# Reshaping a minibinder against single-stranded DNA-binding protein

We began with a 70-residue minibinder that lay edge to edge with a strand of its target, the single-stranded DNA-binding protein from Pseudomonadota. All the structures and changes in binding described here were computed, and none was tested by experiment.

The target sequence: MSSINRVELLGHTGADPEIRYTPDGTPVATLSIATDRYWKDKKTGEQHEDVEWTRVVLWGRLAEVAEKYLRKGSRCHIDGRLRTRKWQDKQTGQDRYATEVVGLSLILLDRRDAASEQPASASAVPPETGPDPDDDIPL

The starting design: GYWYAFVFMDEEDDTYLTIAIYADDYEEAARRALEIAEDLGFDYYLLEAFEVEDEYYVIEFAYRLYRRRR

Structure prediction before any mutation:
């Protein structure tokens, strides 16, 4: 073992999962996970909130779970690894890159009572990303 | 109430699913977790179940189990 590549996310989905299938029938789910950061401006005392959007890809059985049980606003935990995809923009011919998390562990956090907290700014639409992953599916 | 976490492992993909349910007792949580597992229809194996007061402990304990196998 000679390296570490790990990402841990706890947040809320920004949209329903986007489901695709490989040519051999393997499901692939794409999520956008919002995580919040709060900080205070030291000069003015003004409070600020940032939202980081992370693209997460689930394969196979975890993709099926996501399709059935995750929806816009779902709270979940993901443990996975970073993966950068490269493709050429069809209109410009330039190389494009997208970094995403390949999920290895999913925790569904089911709250019976509506006590879960959702930051108001975290409900914004996720940023656009590159082409769908159905073009290549590495394992 | 408490958090009840049910950690499942997929033997083919070496991936983990944890179904964490906030409920008043274990029987309610187990029934709901088993309904989800049956609906999924997978060869998931239940590795462990936990009762904890805080959802961050769910993550900590499930993560420890995941790391031991890796």
């Amino acid at each position: 073992m000679s390296s570490i590549n790990r990402v841990e996310l706890l947040g809320h989905t920004g949209a329903d999962p986007e489901i695709r299938y490989t040519p051999d029938g393997t499901p692939v789910a794409t999520l956008s996970i919002a995580t919040d950061r709060y900080w205070k401006d030291k000069k003015t005392g003004e409070q600020h909130e940032d939202v980081e959007w992370t693209r997460v890809v689930l394969w196979g059985r975890l993709a099926e779970v996501a399709e059935k049980y995750l929806r816009k606003g779902s709270r979940c935990h993901i443990d996975g690894r970073l993966r950068t995809r490269k493709w050429q923009d069809k209109q410009t011919g330039q190389d494009r890159y997208a970094t995403e998390v390949v999920g290895l562990s999913l925790i569904l956090l089911d709250r019976r009572d509506a006590a879960s907290e959702q930051p108001a700014s975290a409900s914004a639409v996720p940023p656009e990303t590159g082409p769908d992953p159905d073009d290549d599916i590495p394992l | 109430g408490y958090w009840y976490a049910f950690v499942f492992m997929d033997e083919e993909d070496d991936t983990y699913l944890t179904i964490a349910i906030y409920a008043d007792d274990y029987e309610e949580a187990a029934r709901r977790a088993l309904e989800i597992a049956e609906d999924l229809g997978f060869d998931y194996y239940l590795l462990e179940a936990f009762e904890v007061e805080d959802e961050y402990y769910v993550i900590e304990f499930a993560y420890r189990l995941y790391r031991r196998r890796r």

The binder's second strand formed the seam, with Tyr16, Thr18, Ala20 and Tyr22 making backbone hydrogen bonds along the target from Leu104 to Asp110. The binder's first helix rested against target Val65 and Tyr69 and formed salt bridges with target Asp110 and Arg112. Its second helix crossed the target's sheet, meeting Leu10, Arg75, His77 and Asp79 there. Each round was built on, and compared with, the best design so far, which we'll call the baseline.

## Round 1: Phe42Leu and Arg70Ile

Bearing the Phe42Leu and Arg70Ile replacements, the binder was predicted to bind with about unchanged strength. Binder Phe42, in a loop, had leaned on target Arg61, which the leucine only grazed and binder Tyr44 no longer contacted. At the binder's tip, position 70 traded a glancing touch of target Leu104 for one of target Arg6. These contacts seemed to matter little, and the baseline stayed.

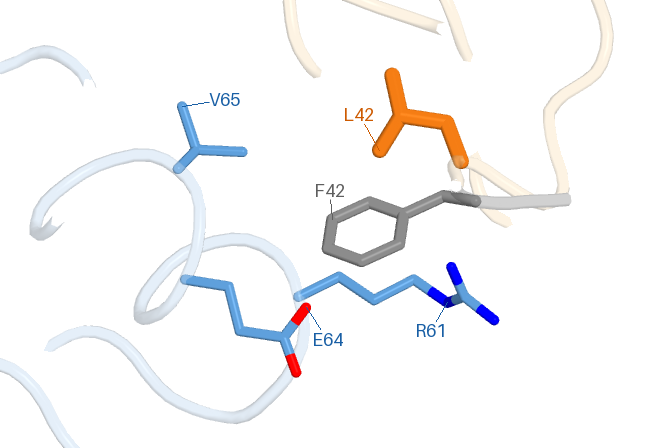
Phe42Leu is shown near target Arg61, Glu64 and Val65, with the old side chain gray, the new one orange and the target's residues blue. These views use one predicted model apiece and draw its polar contacts as dashes; the discussion ignores those that don't recur across predictions.

## Round 2: Thr18Ile and Glu28Arg

The predicted outcome of Thr18Ile with Glu28Arg was a loss of binding. Binder Thr18 had made backbone hydrogen bonds to target Leu106 and Leu108, and binder Glu28 a salt bridge to target Arg112. The variant could not be placed reliably on the target. A disturbed seam or repulsion between arginines might have been responsible, and both replacements were dropped.

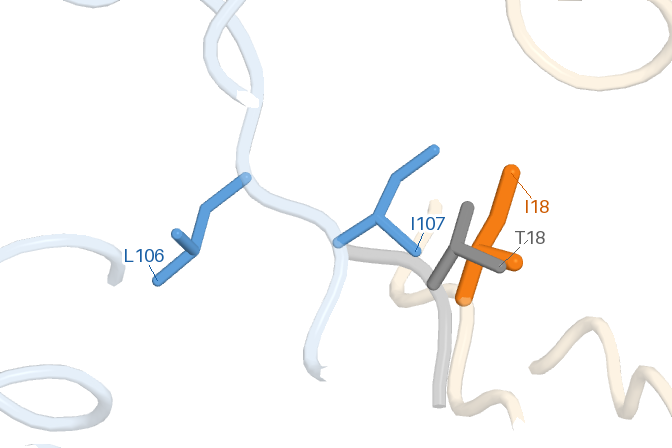
Thr18Ile is shown with target Leu106 and Ile107.

## Round 3: Tyr22Phe

Tyr22Phe probably left the binder holding about as tightly, by the prediction. Removing the hydroxyl cost the contact with target Arg111, but the backbone hydrogen bond to target Asp110 survived. That suggested the hydroxyl was dispensable at this end of the seam. The baseline kept its tyrosine.

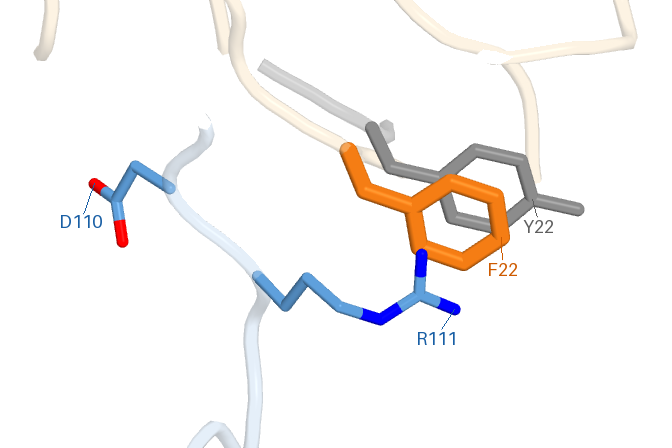
Tyr22Phe is shown with target Asp110 and Arg111.

## Round 4: Phe42Leu

Next it was Phe42Leu alone, and the result was modelled to be about as tight a binder as the baseline. This time the leucine lay against target Arg61, as the phenylalanine had. The loop apparently had no need of an aromatic ring, and the starting design remained the baseline.

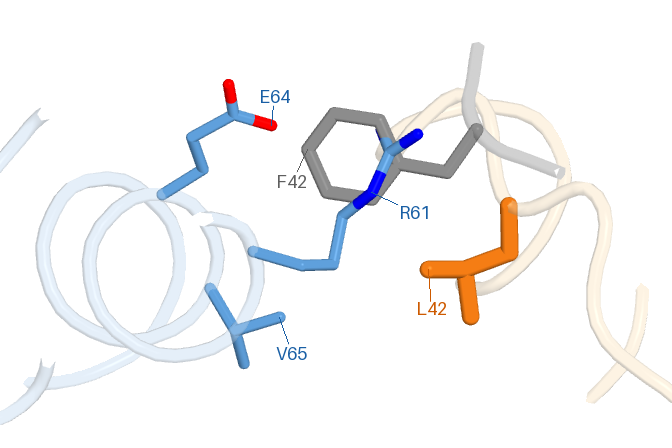
Phe42Leu is shown with target Arg61, Glu64 and Val65.

## Round 5: Ile36Leu and Glu55Asp

With Ile36Leu and Glu55Asp, predicted binding held steady. Both replacements conserved their chemistry: binder Leu36 still offered a hydrophobic surface to target Tyr69, and the shorter Asp55 still formed a salt bridge with target Arg75. Elsewhere, binder Asp39 lost its backbone hydrogen bond to target Lys68, and binder Tyr44 left target Arg61. Neither replacement was kept.

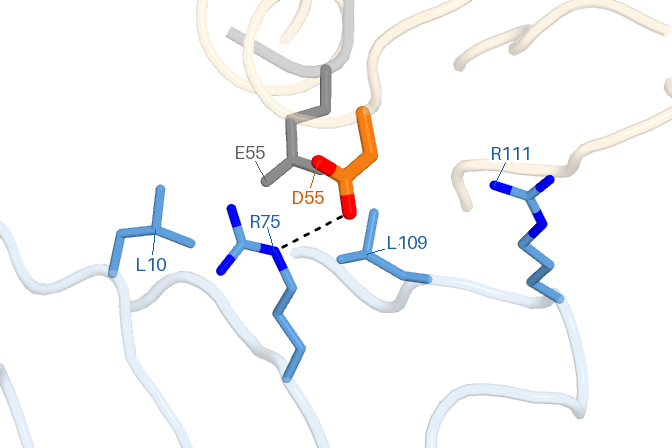
Glu55Asp is shown with target Leu10, Arg75, Leu109 and Arg111.

## Round 6: Ala20Thr and Tyr66Trp

Carrying Ala20Thr and Tyr66Trp, the binder was expected to bind less strongly. Its new threonine hydrogen-bonded to the target's backbone, but binder positions 20 and 22 both lost their backbone pairing with target Asp110. Binder Trp66 kept the tyrosine's contacts with target Leu104 and Ser105 and added a hydrogen bond to target Asp79. Fraying of the seam may have outweighed that addition, though the replacements were not tested apart. Both were discarded.

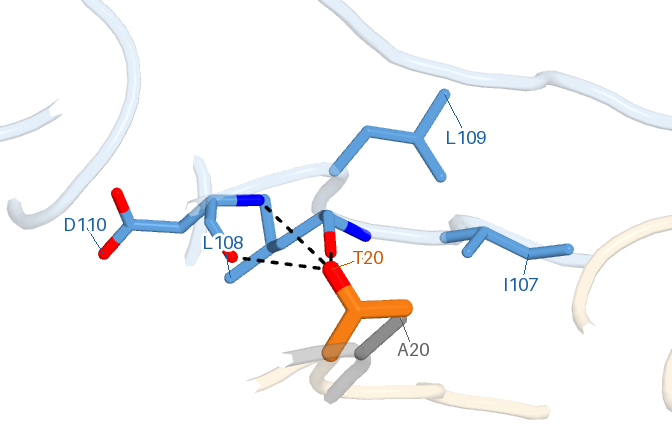
Ala20Thr is shown with target Ile107, Leu108, Leu109 and Asp110.

## Round 7: Phe42Leu and Tyr66Arg

The computed outcome of Phe42Leu with Tyr66Arg was a large gain in binding. In the binder's second helix, Tyr66 had rested on target Leu104 and Ser105. The arginine formed a salt bridge with target Asp79 and a hydrogen bond to target Ser105, despite the like charge of target Arg6 nearby. Binder Leu42 made no lasting contact.

Since Phe42Leu alone had been neutral, the gain most likely came from the arginine's polar contacts, although the two replacements could have cooperated. Both entered the new baseline.

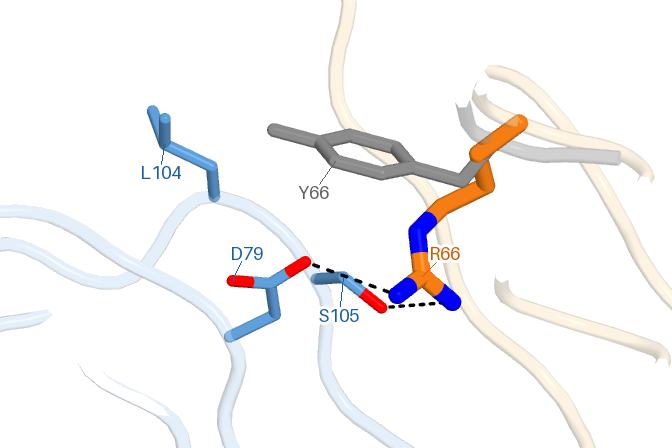
Tyr66Arg is shown with target Asp79, Leu104 and Ser105.

## Round 8: Phe50Tyr

Phe50Tyr probably left the binder holding less tightly, as modelled. This position lay in the binder's third strand, and neither ring touched the target consistently, so the contacts did not explain the loss. The phenylalanine stayed.

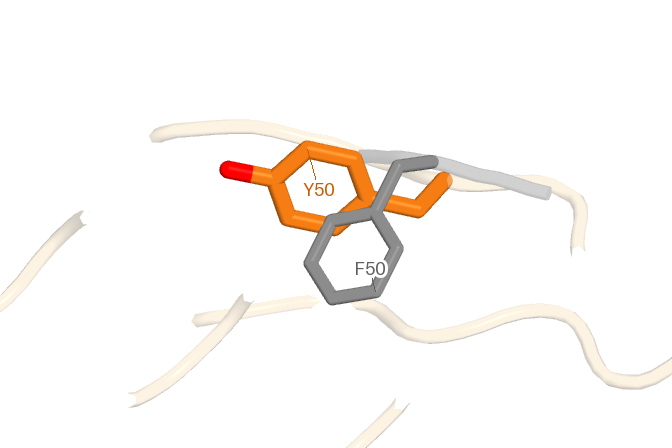
Phe50Tyr is shown with no target residue close enough to be drawn.

## Round 9: Glu55Ser and Ile59Val

Then it was the turn of Glu55Ser and Ile59Val, which gave a far looser predicted binder than the baseline. Binder Ser55 offered target Arg75 only a hydrogen bond in place of a salt bridge, and lost contact with target Leu109. Binder Val59 kept target His77 but exchanged target Leu10 for Ile107. Lost charge pairing, reduced hydrophobic cover or both could have loosened the second helix. Neither replacement went forward.

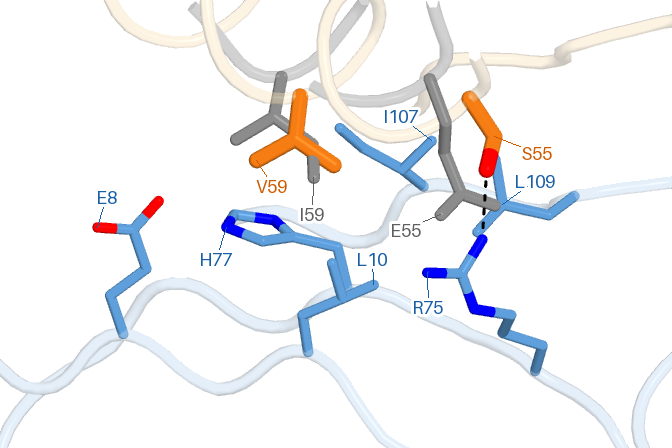
Glu55Ser and Ile59Val are shown with target Glu8, Leu10, Arg75, His77, Ile107 and Leu109.

## Round 10: Tyr56His

With Tyr56His, predicted binding improved. The tyrosine, in the binder's second helix, had lain against target Leu10, whereas the smaller, more polar histidine had no stable partner on the target. A salt bridge appeared between binder Asp39 and target Lys68, but that involved the binder's other helix, so the local contacts gave no clear explanation. His56 joined the baseline.

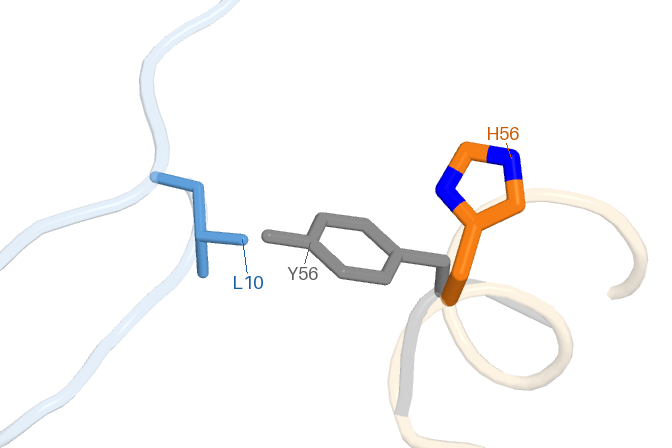
Tyr56His is shown with target Leu10.

## Round 11: Thr18Ile

Bearing Thr18Ile alone, the binder was predicted to bind far less strongly. The threonine had sat in the middle of the seam against target Ile107, and with isoleucine no dependable arrangement of the complex emerged. Both residues generally suit strands, so the extra bulk or the missing hydroxyl seemed the likelier trouble. The baseline was unchanged.

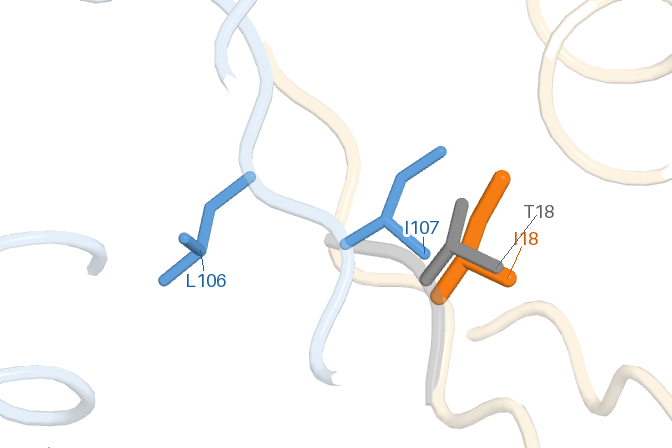
Thr18Ile is shown beside target Leu106 and Ile107.

## Round 12: Thr18Phe and Ile59Ser

The modelled outcome of Thr18Phe with Ile59Ser was a large loss of binding. Binder Phe18 kept the backbone bond to target Leu108 but lost the one to Leu106, and binder Tyr16 came unpaired from target Leu104. Binder Ser59 gained a hydrogen bond to target Glu8 while giving up target Leu10. The bulky ring may have pried the seam open, though either replacement could have contributed. Both were set aside.

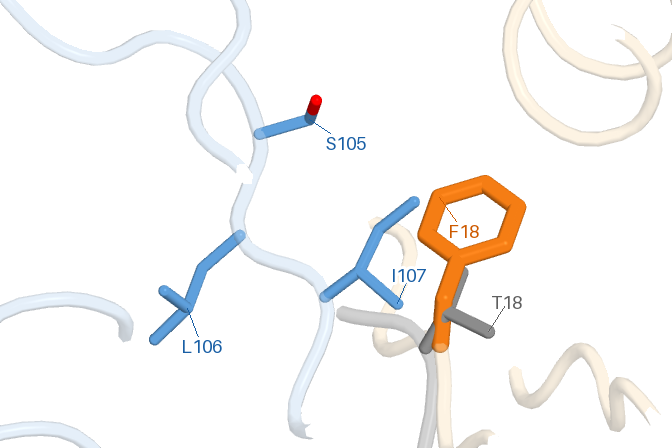
Thr18Phe is shown with target Ser105, Leu106 and Ile107.

## Round 13: Asp43Glu and Ile59Ser

Asp43Glu and Ile59Ser were predicted to leave the binder holding far less tightly. At binder loop position 43, either acid merely brushed target Arg61. Binder Ser59 still met target His77 but again lost target Leu10, and binder Asp39 lost its salt bridge to target Lys68. The missing hydrophobic contact at position 59 was a plausible cause, though not an isolated one. The baseline stood.

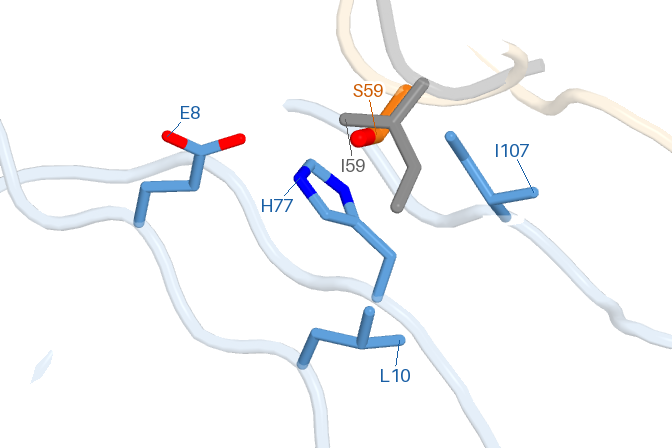
Ile59Ser is shown with target Glu8, Leu10, His77 and Ile107.

## Round 14: Asp10Leu

Here it was Asp10Leu under evaluation, and the result was computed to be a tighter binder than the baseline. In the binder's first strand, Asp10 had formed a salt bridge with target Arg61, while the leucine settled against target Leu62. Target Arg61 found other partners, a salt bridge from binder Glu12 and a hydrogen bond to its backbone from binder Asp13. The binder thus seemed to gain a hydrophobic contact without sacrificing charge pairing, and the replacement was kept.

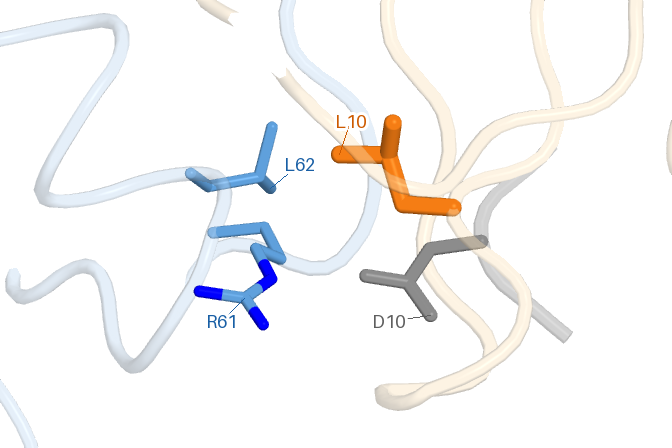
Asp10Leu is shown with target Arg61 and Leu62.

## Round 15: Thr18Ile

With Thr18Ile on this baseline, predicted binding weakened sharply. The isoleucine still touched target Ile107 and paired with target Leu108, but, like the phenylalanine earlier, it lost the backbone bond to target Leu106. Binder Leu10, Asp13 and Thr15 also lost contacts, suggesting that the disturbance spread along the chain. The threonine stayed.

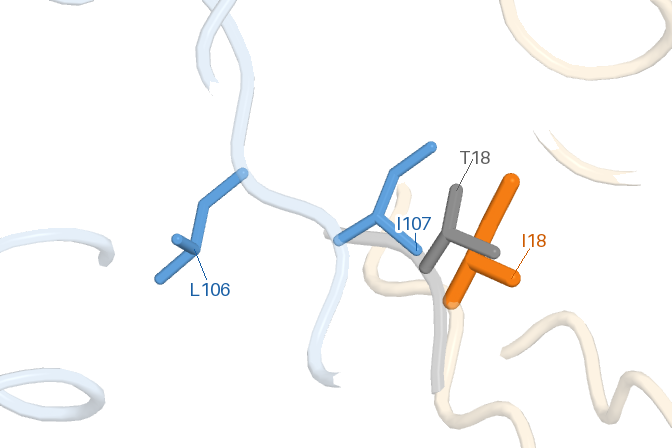
Thr18Ile is shown next to target Leu106 and Ile107.

## Round 16: Leu10Asp and Asp39Ser

Carrying Leu10Asp and Asp39Ser, the binder was expected to bind far less strongly. Binder Asp10 regained its salt bridge to target Arg61 but gave up target Leu62, and binder Asp13 lost its hydrogen bond. Binder Ser39 kept the aspartate's hydrogen bonds to target Lys68 and Tyr69. Undoing Asp10Leu presumably accounted for some of the loss, but the contacts did not explain its full size. Neither replacement was kept.

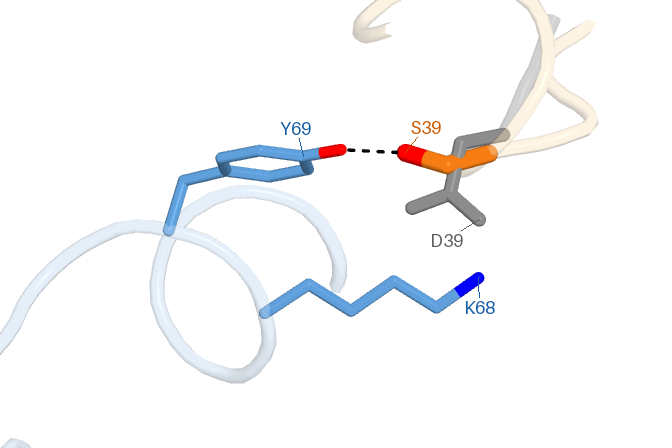
Asp39Ser is shown with target Lys68 and Tyr69.

## The design with Asp10Leu, Phe42Leu, Tyr56His and Tyr66Arg

The best design overall: GYWYAFVFMLEEDDTYLTIAIYADDYEEAARRALEIAEDLGLDYYLLEAFEVEDEHYVIEFAYRLRRRRR

It was predicted to bind far more strongly than the starting design, and its interface was modelled with confidence.

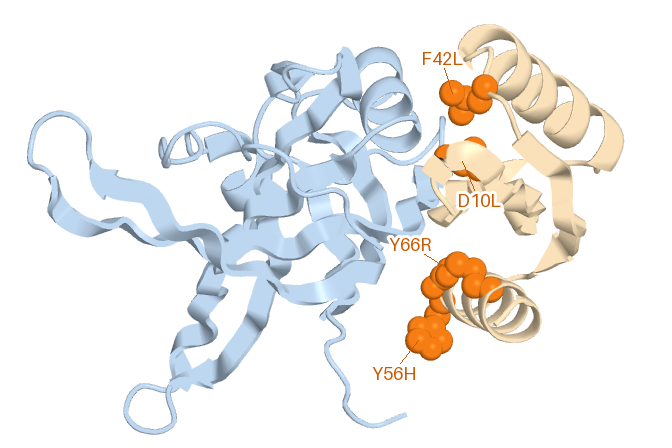
The whole final complex is shown with the target pale blue, the binder pale orange and the side chains that differ from the start as orange spheres.

## What this target wants from a binder

The predictions favored an intact seam, with binder positions 16, 18, 20 and 22 pairing along target Leu104 to Asp110. They preferred the small, polar threonine at 18, where every variant with isoleucine or phenylalanine fared worse. Alanine seemed the safer choice at 20, while either tyrosine or phenylalanine served at 22.

On the binder's second helix, they favored arginine at 66 facing target Asp79, an acid at 55 facing target Arg75, and isoleucine at 59 covering target Leu10 and His77, although that evidence came from paired replacements. Single replacements supported leucine at binder position 10, against target Leu62, and, for less clear reasons, histidine at binder position 56 and phenylalanine at 50. Binder position 42 accepted either phenylalanine or leucine.

The changes to avoid, by these predictions, were crowding the paired strand and trimming the second helix's side chains until they lost their charged or hydrophobic partners. New hydrogen bonds from serine or threonine did not rescue those variants.